# Fitting a helical minibinder to an enoyl-CoA hydratase family protein

The target is an enoyl-CoA hydratase/isomerase family protein from Actinomycetes: MTIEEMNMPEPDLPERSLDDTIRPTGFQSIRVSRAGTVATIRLLPEDGALAPENTDRPVTMFAQHKELGVAVEWLARDESTRVIVLTGADDAFVVPSPTRSWTLNDLAPSEDWALMQGLRQTLTAILDADTPVIARVNGDAIGYGSSLVYACDFVVAAEDALIADHHLGMGDLPYGRADFGFVPGDGGSVFVPLHMPPAMAREYLMLARSWSTTELAAAGVINYAVPQDRLDETVETLITGLLRRPRYALAWTKRVLNQPFRQRFTDGYEAGIAYEMLNIYQRRAEIHR

The starting design is a 63-residue minibinder: MNRDNMTYRDFSRLFFEIVLRHEERVEAEGGEVTPEKYARLLAEYRELYREYLESQARQRAAR

Predicted complex (target, then binder):
């Protein structure tokens, strides 16, 4: 079984199956497919792709913040799903749209809510899932994309991909925007310190420093960095290893491993996003002076 | 929650609630974040953070 053999979502279950109240339909920002016991969630690019039911609406990052959490919660409770693979649908994993016409300074109140609540749901869903979640980093993972990578259980990256957090300094990187300069409250300030030594985490977040995925793998920050043409093979080898494990022992091992992540997230995520919003409001207030 | 014995988790949750209430107030007043509205938000945050630090100092003194 391989990722390339992915199927459309599984056939309908009986009306009152276990947890059918969380069975989602009509995603506009992601696509879910299944091949045997492996589910793949493909992250549609912001403004560049549409869900089948939304062919006339652009995808937004905020829709994805919510929809991804819903999908992971559903798949983690689905007894036929043993592994979840998270990957970009196009060339990137997740990046800010180059044609984005808005800034964080321009958000409507409903978008502020989406930022604060939807992202919390997604990160919680990945941490709590008994099902292992593999980040297949097929291309650049920037900002929210970086935070999402470090929430996953395993990271397999293309060696030519960039994984970086731009919140505090995007001007020196390919995705730089002059209007950025925000607290990394989207989970990065919680998860990055758990993957990197403190000195490295400060450079990563405070200086927007990036390392190649090969350097990250060599430092033990991610699991693998490989050529693009070996990405699927490497992910499949990892899947095979996971599928050979007793299901519940694997799930409960993840729970034990995640206890420090969950504690750090529970203790500090809300403050992190609150500091980001305080920063955003400070910027908005300066505009109206 | 006991603000006299505030953990960082308590601070984190209260801070988030301050921001949510501010957002609700801004929306109710036309959606614009003015310097005056921000000053009120910042004052609420500063007071909460001061209470947190004082709570931490009391907890250390009590051992």
């Amino acid at each position: 079984m391989t990722i390339e053999e992915m199927n459309m979502p599984e056939p309908d279950l009986p009306e009152r199956s276990l947890d059918d109240t969380i069975r989602p339909t009509g995603f506009q920002s992601i696509r879910v497919s299944r091949a045997g016991t492996v589910a793949t969630i493909r992250l549609l690019p912001e403004d560049g792709a549409l869900a089948p039911e939304n062919t006339d609406r652009p995808v937004t990052m905020f829709a994805q913040h919510k929809e991804l959490g819903v999908a992971v919660e559903w798949l983690a409770r689905d007894e036929s799903t043993r592994v979840i693979v998270l990957t970009g649908a196009d060339d990137a994993f997740v990046v800010p749209s180059p044609t984005r016409s808005w800034t964080l300074n321009d958000l409507a109140p409903s978008e502020d809510w989406a930022l604060m609540q939807g992202l919390r749901q997604t990160l919680t869903a990945i941490l709590d899932a008994d099902t292992p979640v593999i980040a297949r980093v097929n291309g650049d993972a920037i900002g929210y994309g970086s935070s999402l990578v470090y929430a996953c259980d395993f990271v397999v990256a293309a060696e030519d991909a960039l994984i970086a957090d731009h919140h505090l300094g995007m001007g020196d990187l390919p995705y730089g925007r002059a209007d950025f300069g925000f607290v990394p409250g989207d989970g990065g300030s919680v998860f990055v310190p758990l993957h990197m030594p403190p000195a490295m985490a400060r450079e990563y977040l405070m200086l927007a420093r990036s390392w190649s995925t090969t350097e990250l793998a060599a430092a033990g920050v991610i699991n693998y960095a490989v050529p693009q043409d070996r990405l699927d093979e490497t992910v499949e080898t990892l899947i095979t290893g996971l599928l050979r494990r007793p299901r519940y022992a694997l799930a409960w091992t993840k729970r034990v491993l995640n206890q420090p992540f969950r504690q750090r997230f529970t203790d500090g995520y809300e403050a992190g996003i609150a500091y980001e919003m305080l920063n955003i409001y400070q910027r908005r207030a300066e505009i109206h002076r | 929650m006991n603000r006299d014995n505030m953990t960082y988790r308590d601070f984190s949750r209260l801070f988030f609630e301050i921001v949510l209430r501010h957002e609700e107030r801004v929306e109710a007043e036309g959606g614009e974040v003015t310097p005056e509205k921000y000053a009120r938000l910042l004052a609420e945050y500063r007071e909460l953070y001061r209470e947190y630090l004082e709570s931490q100092a009391r907890q250390r003194a009590a051992r």

The site spans two mostly helical stretches of the target. One carries P109, D112 and W113. The other runs from acidic D267 and E270, past small A271 and A274, to bulky Y275, M277, L278 and Y281, ending in a loop at H288. The binder covers it with two helices and their connecting loop.

All structures and outcomes here come from computation, not laboratory measurement. Each candidate is made from the working design, the best so far, and compared with it.

## The two helices and their loop

On the matter of F16R/T34I, predicted binding suffers badly. In the binder's first helix, F16 rests against target M116, E270 and I273, while loop residue T34 only grazes target A285. Putting a charge in place of the ring may be costly, but the candidate has no reliable modelled placement, and the mutations cannot be judged separately.

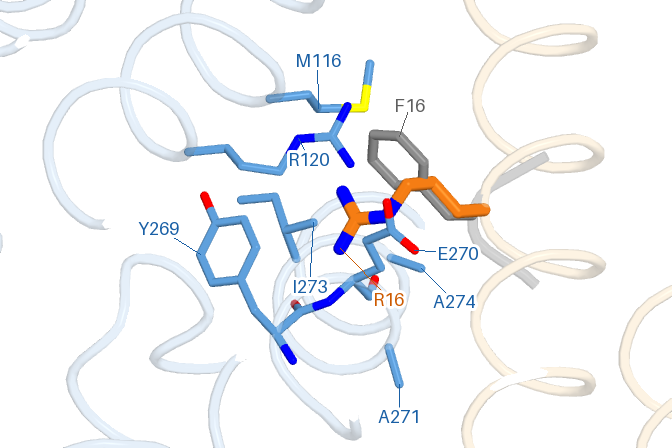
F16R is overlaid on the earlier pose, with the old side chain gray, the new one orange and target residues, including M116, E270 and I273, blue. These views use one predicted model apiece and draw its polar contacts as dashes; the text goes by what most predictions agree on, which may be fewer bonds.

For Y38F/L41K, predicted binding to the target is much lower. Both positions lie in the binder's second helix and originally meet target L278 and Y281, with Y38 also reaching Q282 and A285. No trustworthy pose emerges. Burying lysine against this greasy patch is a plausible cause, though the missing hydroxyl could matter too.

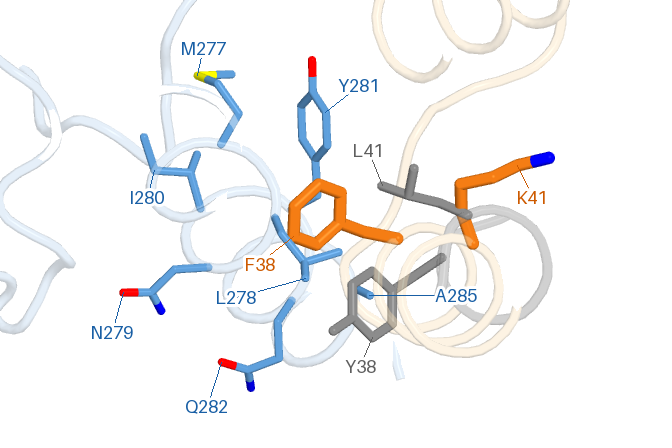
Y38F/L41K is overlaid on the earlier pose beside target L278, Y281 and Q282.

F16Y, applied alone, yields a far looser binder in the prediction. It adds only a hydroxyl to the ring beside target M116, E270 and I273, yet the binder can no longer be placed with confidence. There are no new contacts to explain why.

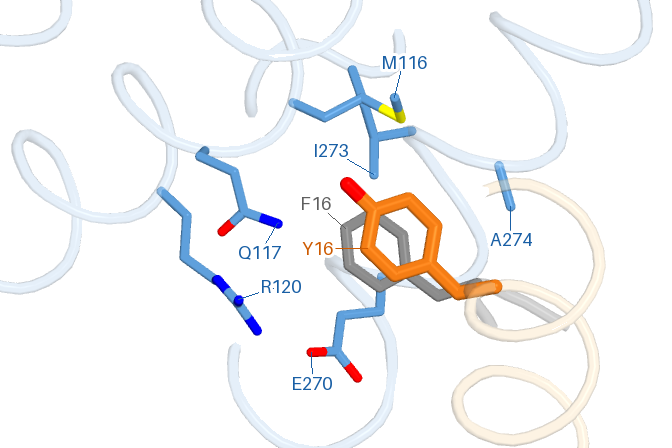
F16Y is overlaid on the earlier pose near target M116, Q117 and E270.

The computed call on Y8Q/E32F is greatly weakened binding. Binder Y8, early in the first helix, lies against target D267 and A271, and loop residue E32 touches target H288. Glutamine may cover that surface less well than a ring, but the pose is uncertain and either mutation could be responsible.

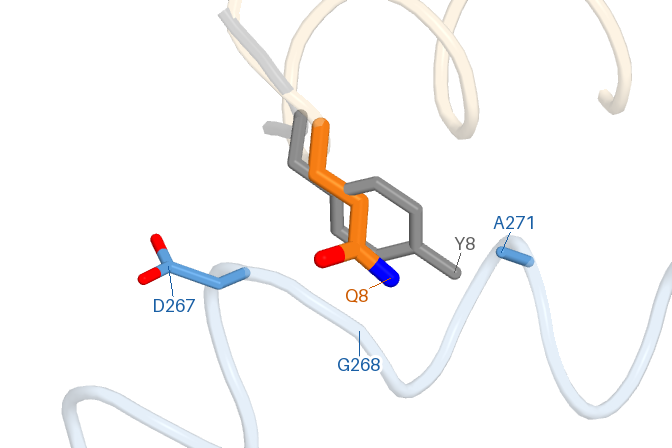
Y8Q is overlaid on the earlier pose next to target D267, G268 and A271.

Think of S12V/F16R as a downgrade to predicted binding. In the first helix, S12 hydrogen-bonds to the target backbone at D267 and A271; valine touches E270 and A271 but has no hydroxyl to offer. Binder R16 meets target W113 and gives up the phenylalanine's contacts, while binder L20 loses W113. Both mutations plausibly loosen the fit, and the starting sequence remains the working design.

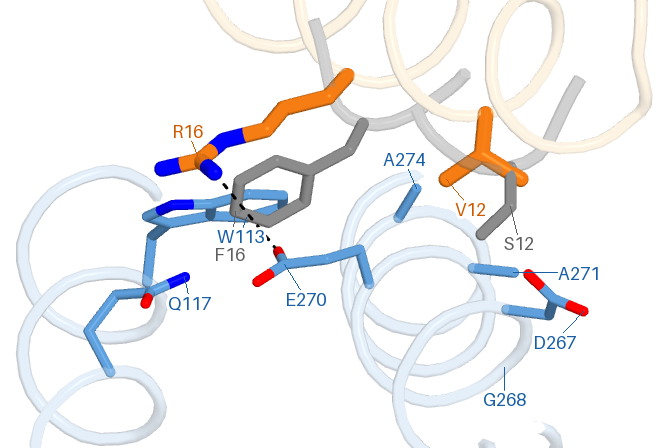
S12V/F16R appears with target W113, D267, E270 and A271.

## The first helix, from target Y281 to E270

When introduced into this binder, H22F improves predicted binding. Both the old and new rings lean on target Y281, and binder T34 and P35 now reach target H288. The less polar phenylalanine probably makes a better partner for the tyrosine ring. H22F is carried forward.

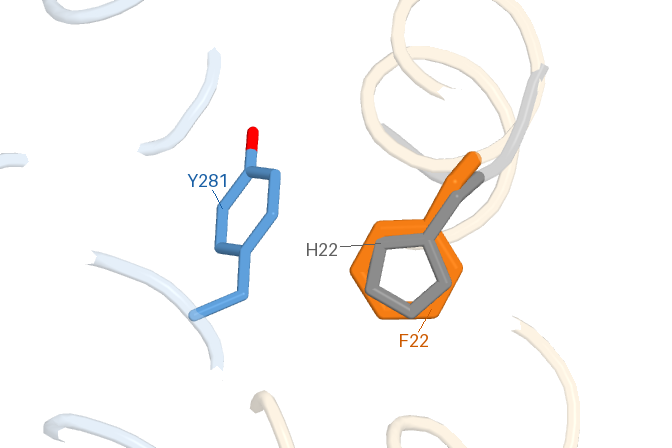
H22F is shown beside target Y281.

With F16Y in this new background, predicted binding is essentially unaffected. Binder F16 now sits against target W113, E270 and I273; tyrosine keeps those contacts and adds a hydrogen bond to target Q117, without a clear benefit. Given its earlier showing, tolerance for this mutation seems to depend on the surrounding design. The working design keeps F16.

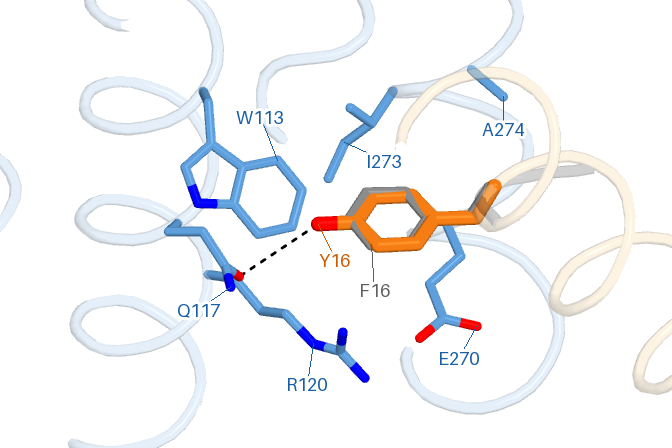
F16Y is shown among target W113, Q117, E270 and I273.

For F16N/E32Y, computed binding is lower. Binder N16 gains a hydrogen bond to the backbone of target E270 but no longer reaches I273. In the loop, Y32 still touches target H288, without the hydrogen bond that glutamate makes in the working design. Either loss could explain the drop.

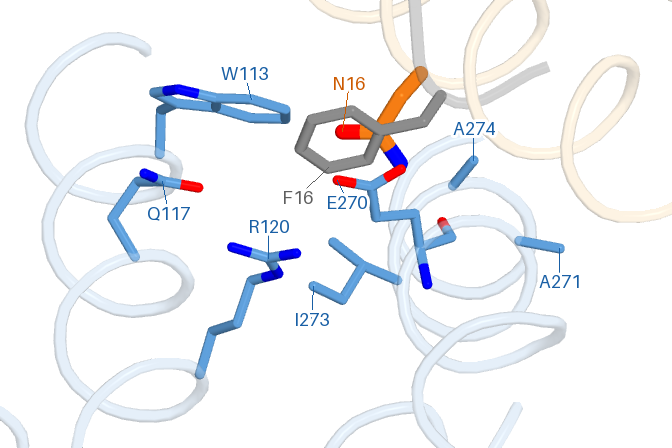
F16N appears with target W113, E270 and I273.

F15H yields a binder predicted to hold much more loosely. Binder F15 spans target A274, Y275 and L278, whereas histidine misses L278; binder T34 also slips away from target H288. This hydrophobic patch appears to need the larger, less polar ring.

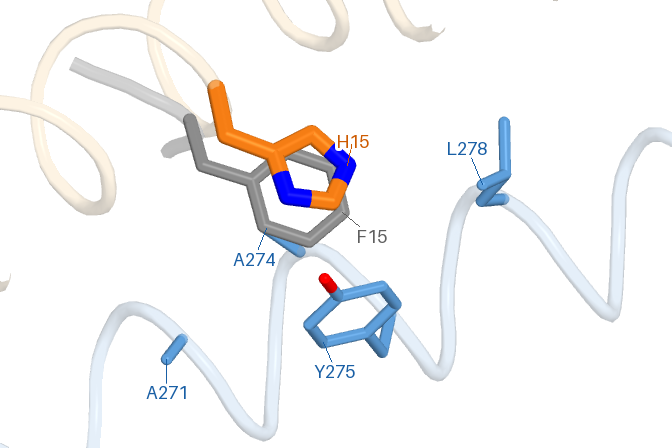
F15H is shown against target A274, Y275 and L278.

## The ends of the site, near target D267 and A285

The predicted verdict on S12M/Y38V is sharply weakened binding. In the working design, both residues hydrogen-bond to the target backbone, S12 at D267 and A271, and Y38 at L278. The candidate finds no dependable pose. Methionine may crowd a tight spot, while valine may leave the tyrosine's broad footprint unfilled.

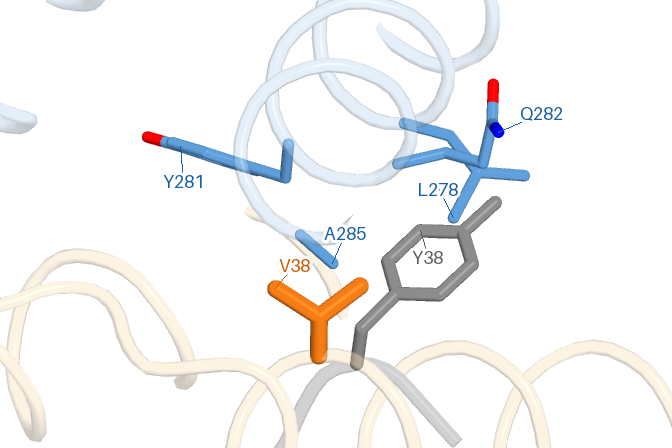
Y38V is shown with target L278, Y281, Q282 and A285.

Think of V33I as a neutral mutation for modelled binding. This loop position keeps target Y281 and R284 and adds A285, while binder P35 loses target H288. The changes may offset each other, and V33 stays.

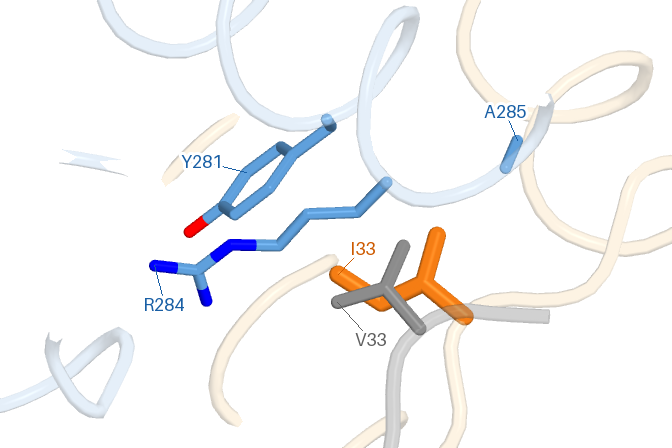
V33I sits beside target Y281, R284 and A285.

When introduced together, Y8R/F16H impair predicted binding. Binder R8 retains target D267 but loses A271, and forms no salt bridge despite the opposite charges. Binder H16 retains target W113 and E270 but loses I273. Reduced nonpolar contact at either position may be the cost.

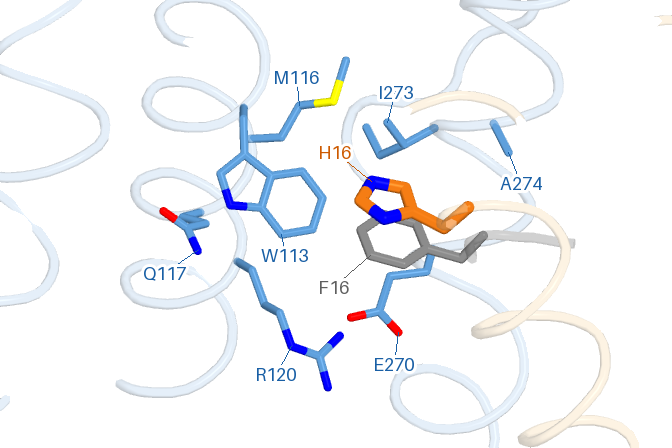
F16H appears among target W113, E270 and I273.

As for R9N, predicted binding suffers. Early in the first helix, R9 lies along target T266 and D267, whereas asparagine reaches only D267. Arginine's length, and perhaps its positive charge beside an acid, seem to suit this edge.

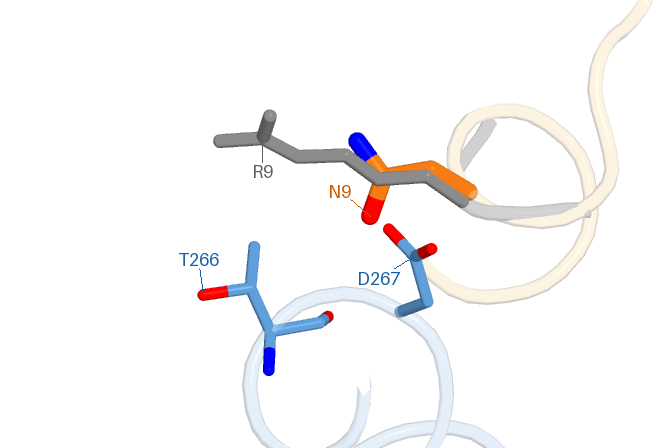
R9N is shown with target T266 and D267.

## Around target P109 and Y281

For E23Y/Y49W, predicted binding holds about steady. In the first helix, E23 touches target P109, W113 and Y281, with its negative charge close to target D112. Tyrosine removes that charge but trades Y281 for target S110. In the second helix, position 49 only brushes target Y275 with either ring. Neither mutation is kept.

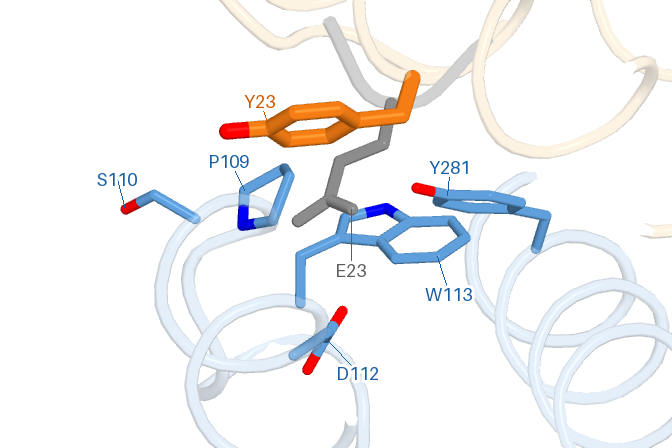
E23Y appears with target P109, S110, D112, W113 and Y281.

E17R/E23M, applied to the working design, yields a tighter predicted binder. M23 keeps target P109, W113 and Y281, adds M277 and removes the like charge near D112. Position 17, also in the first helix, makes no consistent target contact before or after. Since tyrosine also removes the charge, methionine's flexible, hydrophobic fit is the likelier explanation, although a contribution from R17 cannot be excluded. Both mutations are carried forward.

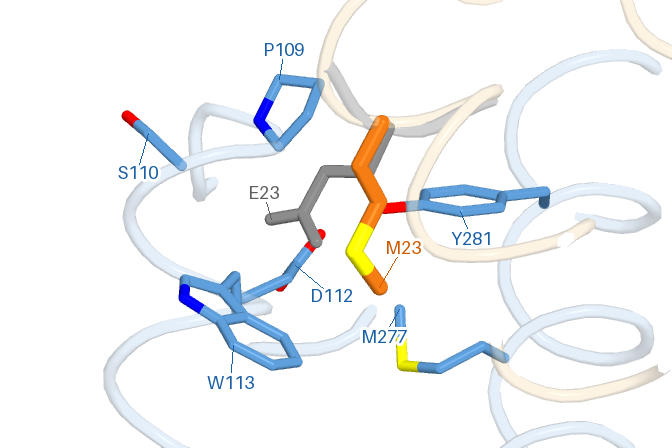
E23M is shown among target P109, D112, W113, M277 and Y281.

The computed call on V33M/Y38L is weakened binding. Binder M33 adds target A285, but L38 loses both the contact with target L278 and the hydrogen bond to its backbone. Binder F15 loses L278 as well. A poorer grip on that leucine is a reasonable suspect, though neither mutation is tested alone.

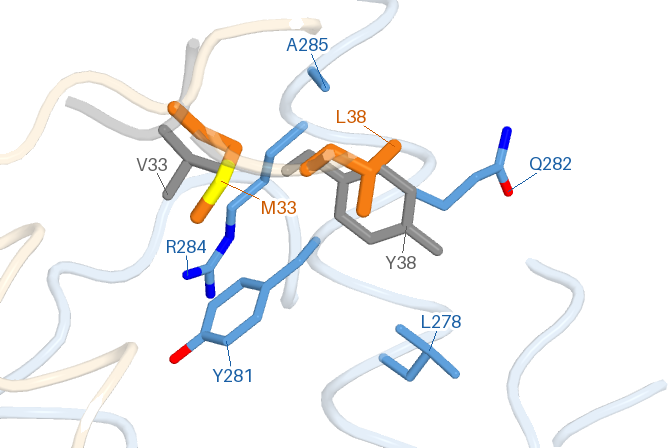
V33M/Y38L appears with target L278, Y281, R284 and A285.

## The whole interface

The best design carries E17R/H22F/E23M and is predicted to bind far better than the start: MNRDNMTYRDFSRLFFRIVLRFMERVEAEGGEVTPEKYARLLAEYRELYREYLESQARQRAAR

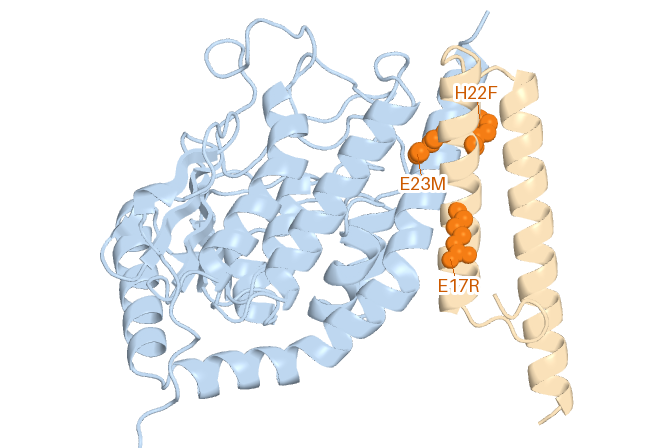
The final complex shows the target in pale blue and the binder in pale orange, with the side chains of E17R/H22F/E23M as orange spheres.

The predictions favor a broad hydrophobic face on the binder: F15 over target A274, Y275 and L278, F16 against W113 and I273, and F22 beside Y281. They also favor long, positive R9 near target D267. Single mutations support each of these choices, and show that loop position 33 accepts valine or isoleucine.

Paired mutations point more tentatively to flexible, nonpolar M23 near target M277, small, hydrogen-bonding S12, aromatic Y8, and Y38 and L41 around target L278. The predictions argue against histidine at binder position 15, smaller polar or charged residues at 16, and changes that uncover target L278. An extra hydrogen bond or contact does not by itself improve predicted binding, so preserving the nonpolar fit comes first.